# An antibody Fv against secoisolariciresinol dehydrogenase

The starting design is an antibody Fv that sits across helices and an adjoining strand of secoisolariciresinol dehydrogenase from Pentapetalae.

Target: MSANSSATPITKILDGKVALITGGASGIGESTTRLFVRHGAKVLIVDVQDDFGHSVCKDIGSDSISYIHCDVTNESNVEKAMDMAISKYGKLDIMFNNTGISSNIGSQI

Starting design: VH: EVQLQQSGAELVKPGASVKLSCTASGFSIDKVIIHWVKQRPEKGLEWIGRIIPVIGKQKYDPKFQDKATITADTSSNTAYLQLSSLTSEDTAVYYCAGEDNGPMAYWGQGTTLTVSS VL: DIQMTQSPASLSASVGETVTITCRASGNVANQVAWYQQKQGKSPQLLVYNAYILEDGVPSRFSGSGSGTQYSLKINSLQPEDFGSYYCQHTYDYTPTFGGGTKLEIK

Predicted complex (target, then binder):
């Protein structure tokens, strides 16, 4: 096989992927958000901590990140967040559940 | 410049149907949610419903479920509101509005609909 | 559905005064509240979202506040261009509703 890897400093293993990260505004969720964006993903952060969510988006400062208020126990909020991911980014590939409130939606990378 | 441009005023008879249009310029309607809002002076702003143009998914206020049909044609960058079985209660200004991350940040200029015999 | 009760319905004020318009939600909307200005004969324009964030280009004399079910729009040092109608709206769920509006008139 000819060259099997790029010489880039960071492997973009999530390039072209769209992720929704619950609890993404702080803690482990925030760290996951930053990691996903660094690896090429477009990320919709959903959380109830609006100040932290907007701060993360401002700090990253790109069209690869968005935030929407979402109480994951509210079905209408979840439906809107999923529809927003599709509206902004064209699809939804990854749902990363980081809230610990409902275990029915597993963490995925 | 980002704009939503609406079709012109309509004068229609009771019982008829009308289809109002809302065309985006400066952006693709694939990137927003398009809402329709009715305004009569005595009732202020009333949300009719919305569409997600990229996937064609609609939602309506129950009051408008049997009155309104919202569609979009992404190739012409245009959303539509069809109102059926018109009565005098349908006389109003109708706005389209674009939602980006929660609020309705873009508003059309409004279309005046008058239902009169 | 969550209803928004806006007060007052009308308000008279002079240029240079400070006014406050309030909006009460029938349930907790978690700061998912927007405020719109509508000048006579024109479409609404977004002023504030998420209860307290100013839309780009909106003068800093406008401010939003509140939490839970109680929200306010404050306009410091009124200018002639500020007269018109104001509407609150919750954006908490997929069936957003508007308050009844406040007509702000020159005294």

Binder residues carry the prefix H: (heavy chain) or L: (light chain), and unprefixed residues belong to the target. Numbering is sequential along each chain. All structures and binding effects are computed rather than measured, and may be mistaken.

On the heavy-chain side, H:Lys57 forms salt bridges with Glu79 and Asp83, H:Glu99 with Lys80, and H:Asp100 with Lys88. H:Ile52 rests on Asp83 and H:Val54 on Ile86. The light chain hydrogen-bonds to Asp50, Asp51 and His54 and covers His69, while L:Tyr94 lies along Glu79, Lys80 and Asp83.

## The loop margins

After H:P103G, the binder is predicted to bind as before. Neither proline nor glycine at this CDR-H3 position keeps a contact with the target, and the added flexibility brings no evident benefit. The change is not kept.

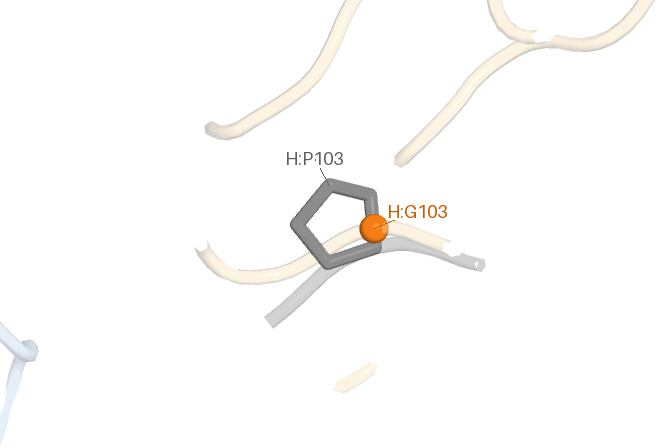
H:P103G, with no target residue near enough to draw; close-ups show the old side chain in gray, the new in orange and target residues in blue. Only one of the repeated predictions is pictured each time, with dashes for its possible hydrogen bonds; the description keeps to bonds found in a majority of the models.

The L:N31G variant is expected to bind about as well as the starting design. The CDR-L1 asparagine only grazes Asp50, so removing its side chain probably costs little. The starting design stays.

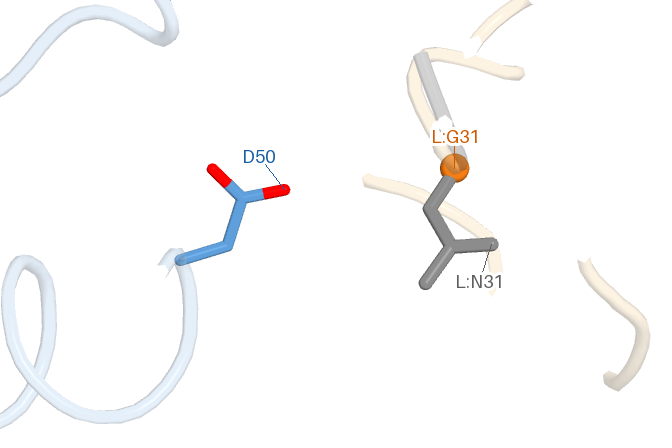
L:N31G beside target Asp50.

## Around target Asp83 and Lys80

Carrying H:I52V, the binder is predicted to attach more firmly, and this becomes the best design so far. Both side chains rest on Asp83 from CDR-H2. Elsewhere, H:Ile33 gains packing against Lys80, L:Gln32 moves its hydrogen bond from Asp50 to Asn77, and some packing on His69 is lost. The smaller valine may let the Fv settle differently.

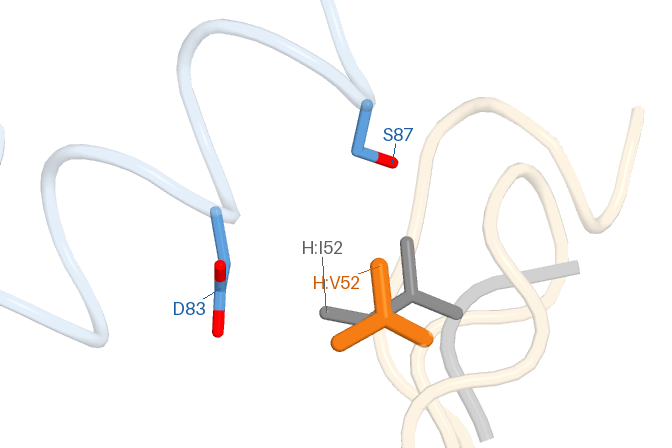
H:I52V with target Asp83 and Ser87.

For L:T91D, the prediction is that binding goes up. Threonine in CDR-L3 scarcely reaches Lys80, whereas aspartate forms a salt bridge with it. This charge pairing plausibly explains the gain, perhaps helped by a new backbone hydrogen bond from H:Lys31 to Ser87. The change is carried forward.

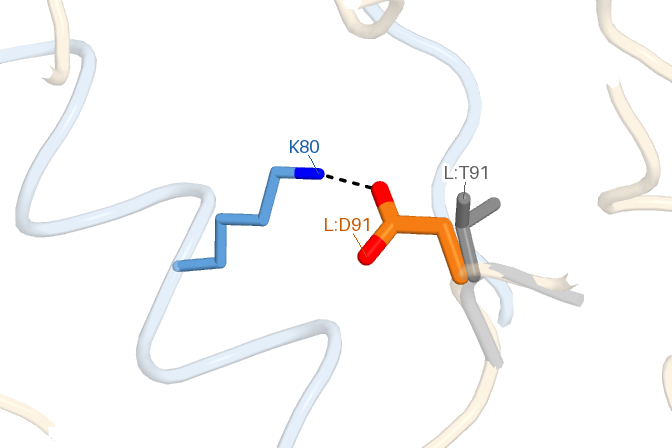
L:T91D with target Lys80.

## The charged surface from target Glu79 to Lys88

In effect, H:N101D leaves predicted binding as it was. The CDR-H3 asparagine's hydrogen bond to Lys88 becomes a salt bridge, but neighbouring H:Asp100 loses its own bridge to that lysine. The acids appear to trade a partner, and the change is dropped.

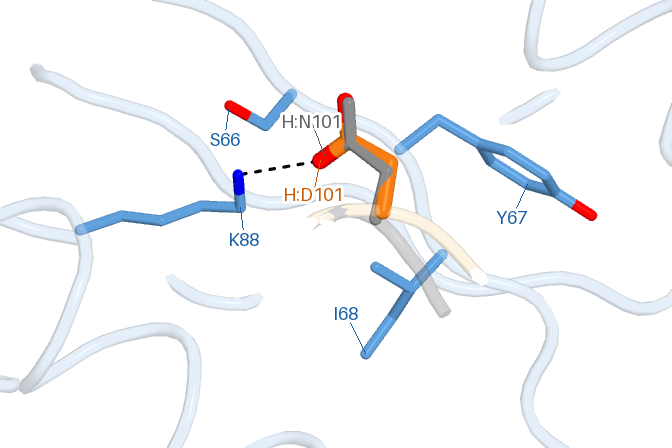
H:N101D among target Ser66, Tyr67, Ile68 and Lys88.

After H:R50Y, modelled binding is about the same. The CDR-H2 arginine holds a positive charge near Lys80, while tyrosine is neutral and just brushes Asp83. Any relief from repulsion may be offset by the loss of the H:Lys31 backbone bond to Ser87. Arginine stays.

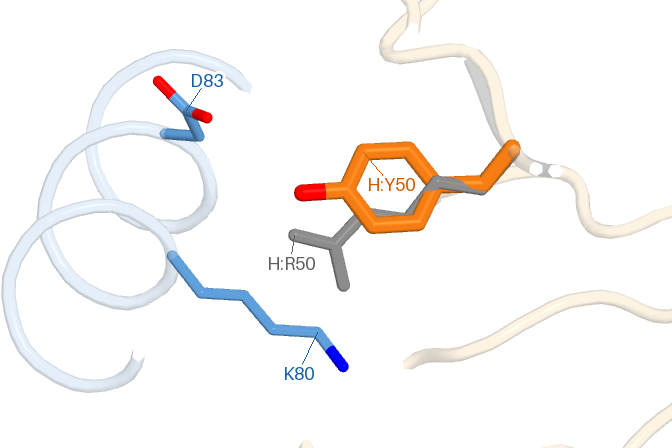
H:R50Y with target Lys80 and Asp83.

The H:K31Y variant is expected to bind about as well as the best design so far and is set aside. The CDR-H1 lysine lies against Lys88 and hydrogen-bonds to its backbone, while its own backbone bonds to Ser87. Tyrosine only skims these residues and Met84. New contacts elsewhere, including H:Ile55 against Asp83, may compensate.

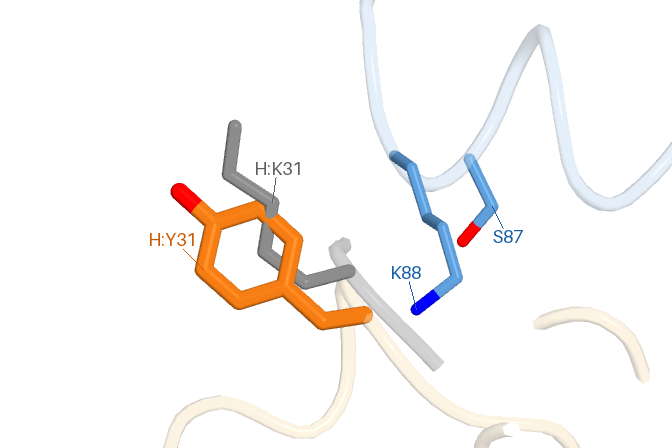
H:K31Y with target Ser87 and Lys88.

Carrying H:R50D, the binder is predicted to attach with equal firmness, so arginine again stays. Reversing the charge could in principle attract Lys80, but the aspartate finds no lasting partner, and H:Lys59 loses a salt bridge to Glu79. As with tyrosine, removing the like charge seems insufficient.

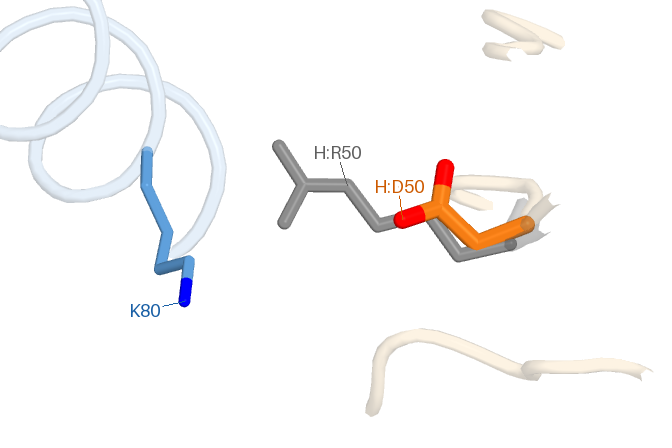
H:R50D near target Lys80.

For H:D30Y, H:K57M and L:Y94P together, predicted binding is sharply down, and the changes are discarded. Beforehand, the H:Asp30 backbone bonds to Ser87, H:Lys57 pairs with Glu79 and Asp83, and L:Tyr94 rests on Ser76 and hydrogen-bonds to Glu79. The variant cannot be placed reliably on the target, so its contacts are unknown. Methionine removes a charge and proline removes an aromatic ring while constraining the backbone, but this round isolates no single cause.

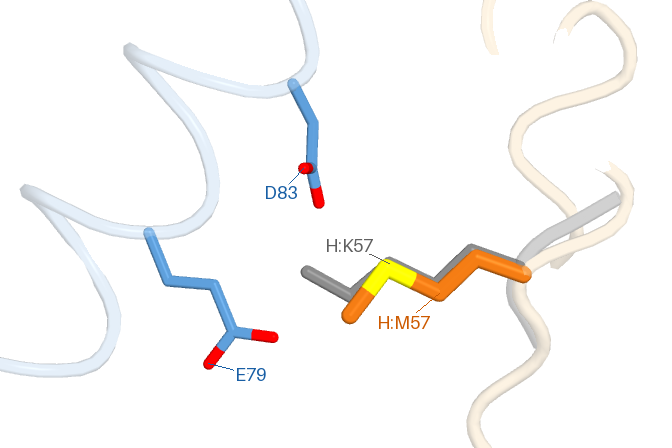
H:K57M with target Glu79 and Asp83, the variant laid onto the earlier design's pose.

The modelled effect of H:E99M is to boost binding, and the change is kept. The CDR-H3 glutamate lies against Lys80 in a salt bridge, whereas methionine makes only glancing contact with Lys80 and Met84. H:Ile33 gains packing on Asp83 and L:Tyr94 on Glu79, while CDR-H1 backbone bonds to Ser87 disappear. These contacts do not clearly explain the gain, although L:Asp91 may have made another acid at Lys80 dispensable.

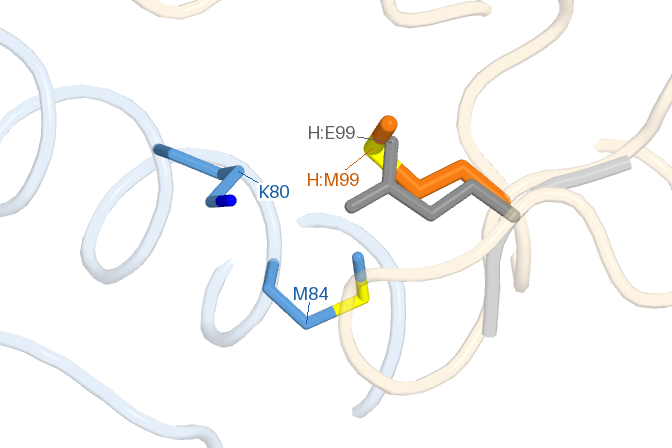
H:E99M with target Lys80 and Met84.

After H:D100K, the binder is expected to bind as before. The salt bridge to Lys88 gives way to a faint contact with Met84, and H:Lys31 no longer lies against Lys88. The bridge may contribute little, as is common for ion pairs exposed to water. Aspartate is retained.

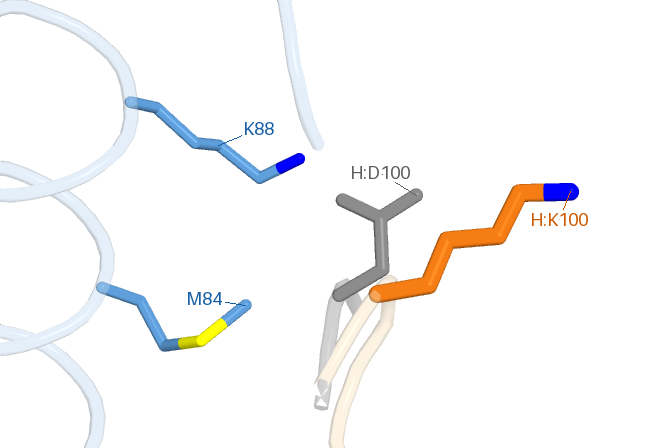
H:D100K with target Met84 and Lys88.

## CDR-L3 and the surrounding loops

The variant combining L:Q32T, L:Y92R and L:D93T is predicted to bind less avidly than the best design so far and is not kept. L:Thr32 retains only traces of the glutamine's packing on His69 and bond to Asn77. L:Arg92 stays against Asn74 and adds a salt bridge to Asp71, while L:Thr93, like the aspartate, hardly reaches Ser76. Salt bridges also appear on the heavy chain, but L:Tyr94 loses its hold on Lys80 and Asp83. That loss may outweigh the new charge pairs, though it cannot be assigned to one change.

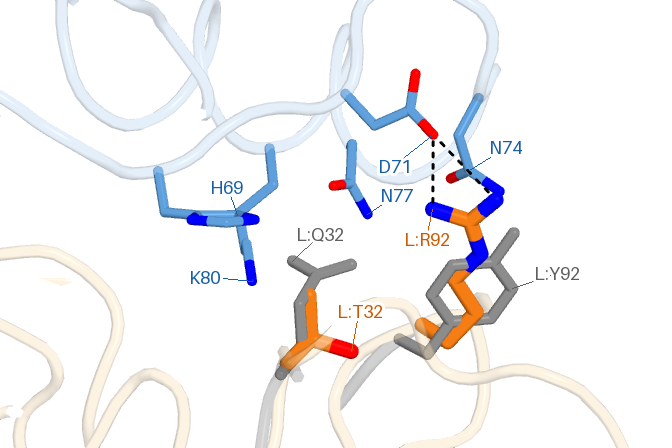
L:Y92R and L:Q32T with target His69, Asp71, Asn74, Asn77 and Lys80.

Carrying L:Y94F, the binder is predicted to attach far less firmly. Phenylalanine still lies against Ser76, Lys80 and Asp83, but loses the hydrogen bond to Asp83 and the packing on Glu79. Only a hydroxyl has been removed, which suggests that its bond to the carboxylate anchors this loop. Tyrosine stays.

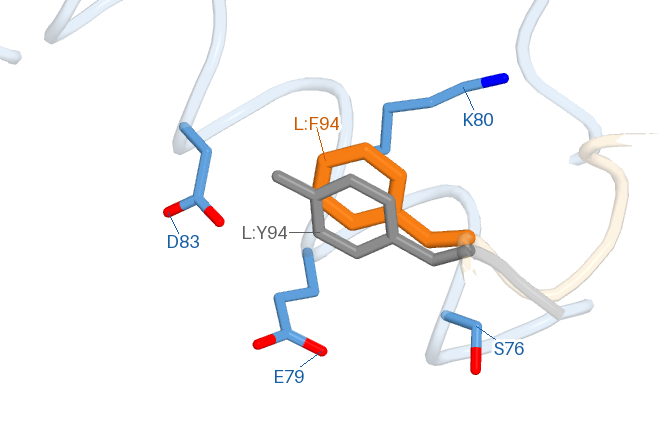
L:Y94F with target Ser76, Glu79, Lys80 and Asp83.

For H:D30T, H:V52P and L:Y92N together, predicted binding is up, and all are carried forward. H:Thr30 remains at the margin near Ser87, and H:Pro52 rests on Asp83 as valine does. L:Asn92 gives up the tyrosine's contacts with Asn74, keeps the backbone bond to Asn77 and adds a side-chain bond to it. H:Ile55 meets Asp83, H:Asn101 meets Tyr67 and L:Asn50 bonds to His54, while H:Lys57 loses its salt bridges. A better overall fit may be responsible, but the individual contributions are unresolved.

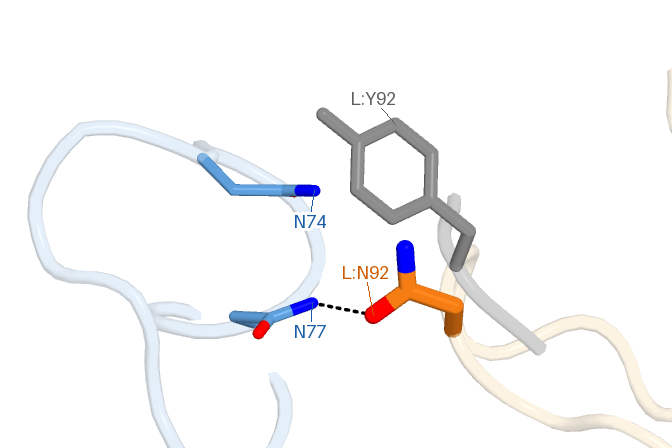
L:Y92N with target Asn74 and Asn77.

The computed effect of L:Y94R is to reduce binding greatly, and the change is rejected. Tyrosine lies across Glu79, Lys80 and Asp83 and hydrogen-bonds to Asp83. Arginine pairs with neither acid and merely grazes Ser76, and L:Asn92 loses its backbone bond to Asn77. A flexible, positive side chain apparently cannot replace a hydroxyl held in position by a ring.

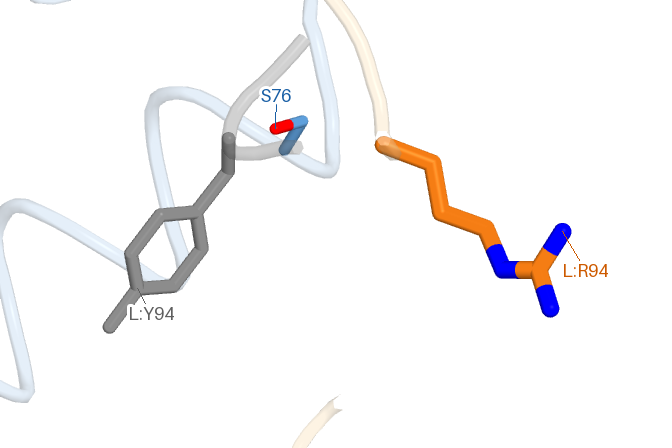
L:Y94R with target Ser76, the old binder laid onto the new pose.

## The interface as a whole

The best design overall carries H:D30T, H:I52P (by way of valine), H:E99M, L:T91D and L:Y92N. It is predicted to bind far better than the starting design, with a confidently modelled interface.

Final design: VH: EVQLQQSGAELVKPGASVKLSCTASGFSITKVIIHWVKQRPEKGLEWIGRIPPVIGKQKYDPKFQDKATITADTSSNTAYLQLSSLTSEDTAVYYCAGMDNGPMAYWGQGTTLTVSS VL: DIQMTQSPASLSASVGETVTITCRASGNVANQVAWYQQKQGKSPQLLVYNAYILEDGVPSRFSGSGSGTQYSLKINSLQPEDFGSYYCQHDNDYTPTFGGGTKLEIK

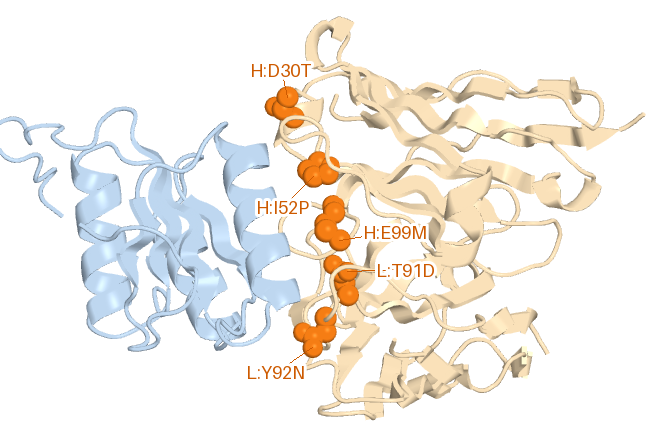
The final complex, with the target in pale blue, the binder in pale orange and side chains that differ from the start as orange spheres.

The predictions favor a binder centred on the target helix bearing Glu79, Lys80 and Asp83. The clearest preferences are L:Tyr94, with its ring along the helix and its hydroxyl on Asp83, and the short acid L:Asp91 opposite Lys80. Compact nonpolar residues suit heavy-chain position 52, alongside H:Ile33, H:Val54 and H:Ile55 over Asp83, Met84 and Ile86. With L:Asp91 present, methionine is preferred to glutamate at heavy-chain position 99. The amides of L:Gln32, L:Asn50 and L:Asn92 supply hydrogen bonds to His69, His54 and Asn77, though none is tested alone.

Charge matching by itself is a poor guide, since altering the charge at H:Arg50 or around Lys88 brings no predicted gain. Above all, the predictions argue against replacing L:Tyr94 or making nearby changes that pull it away from Asp83.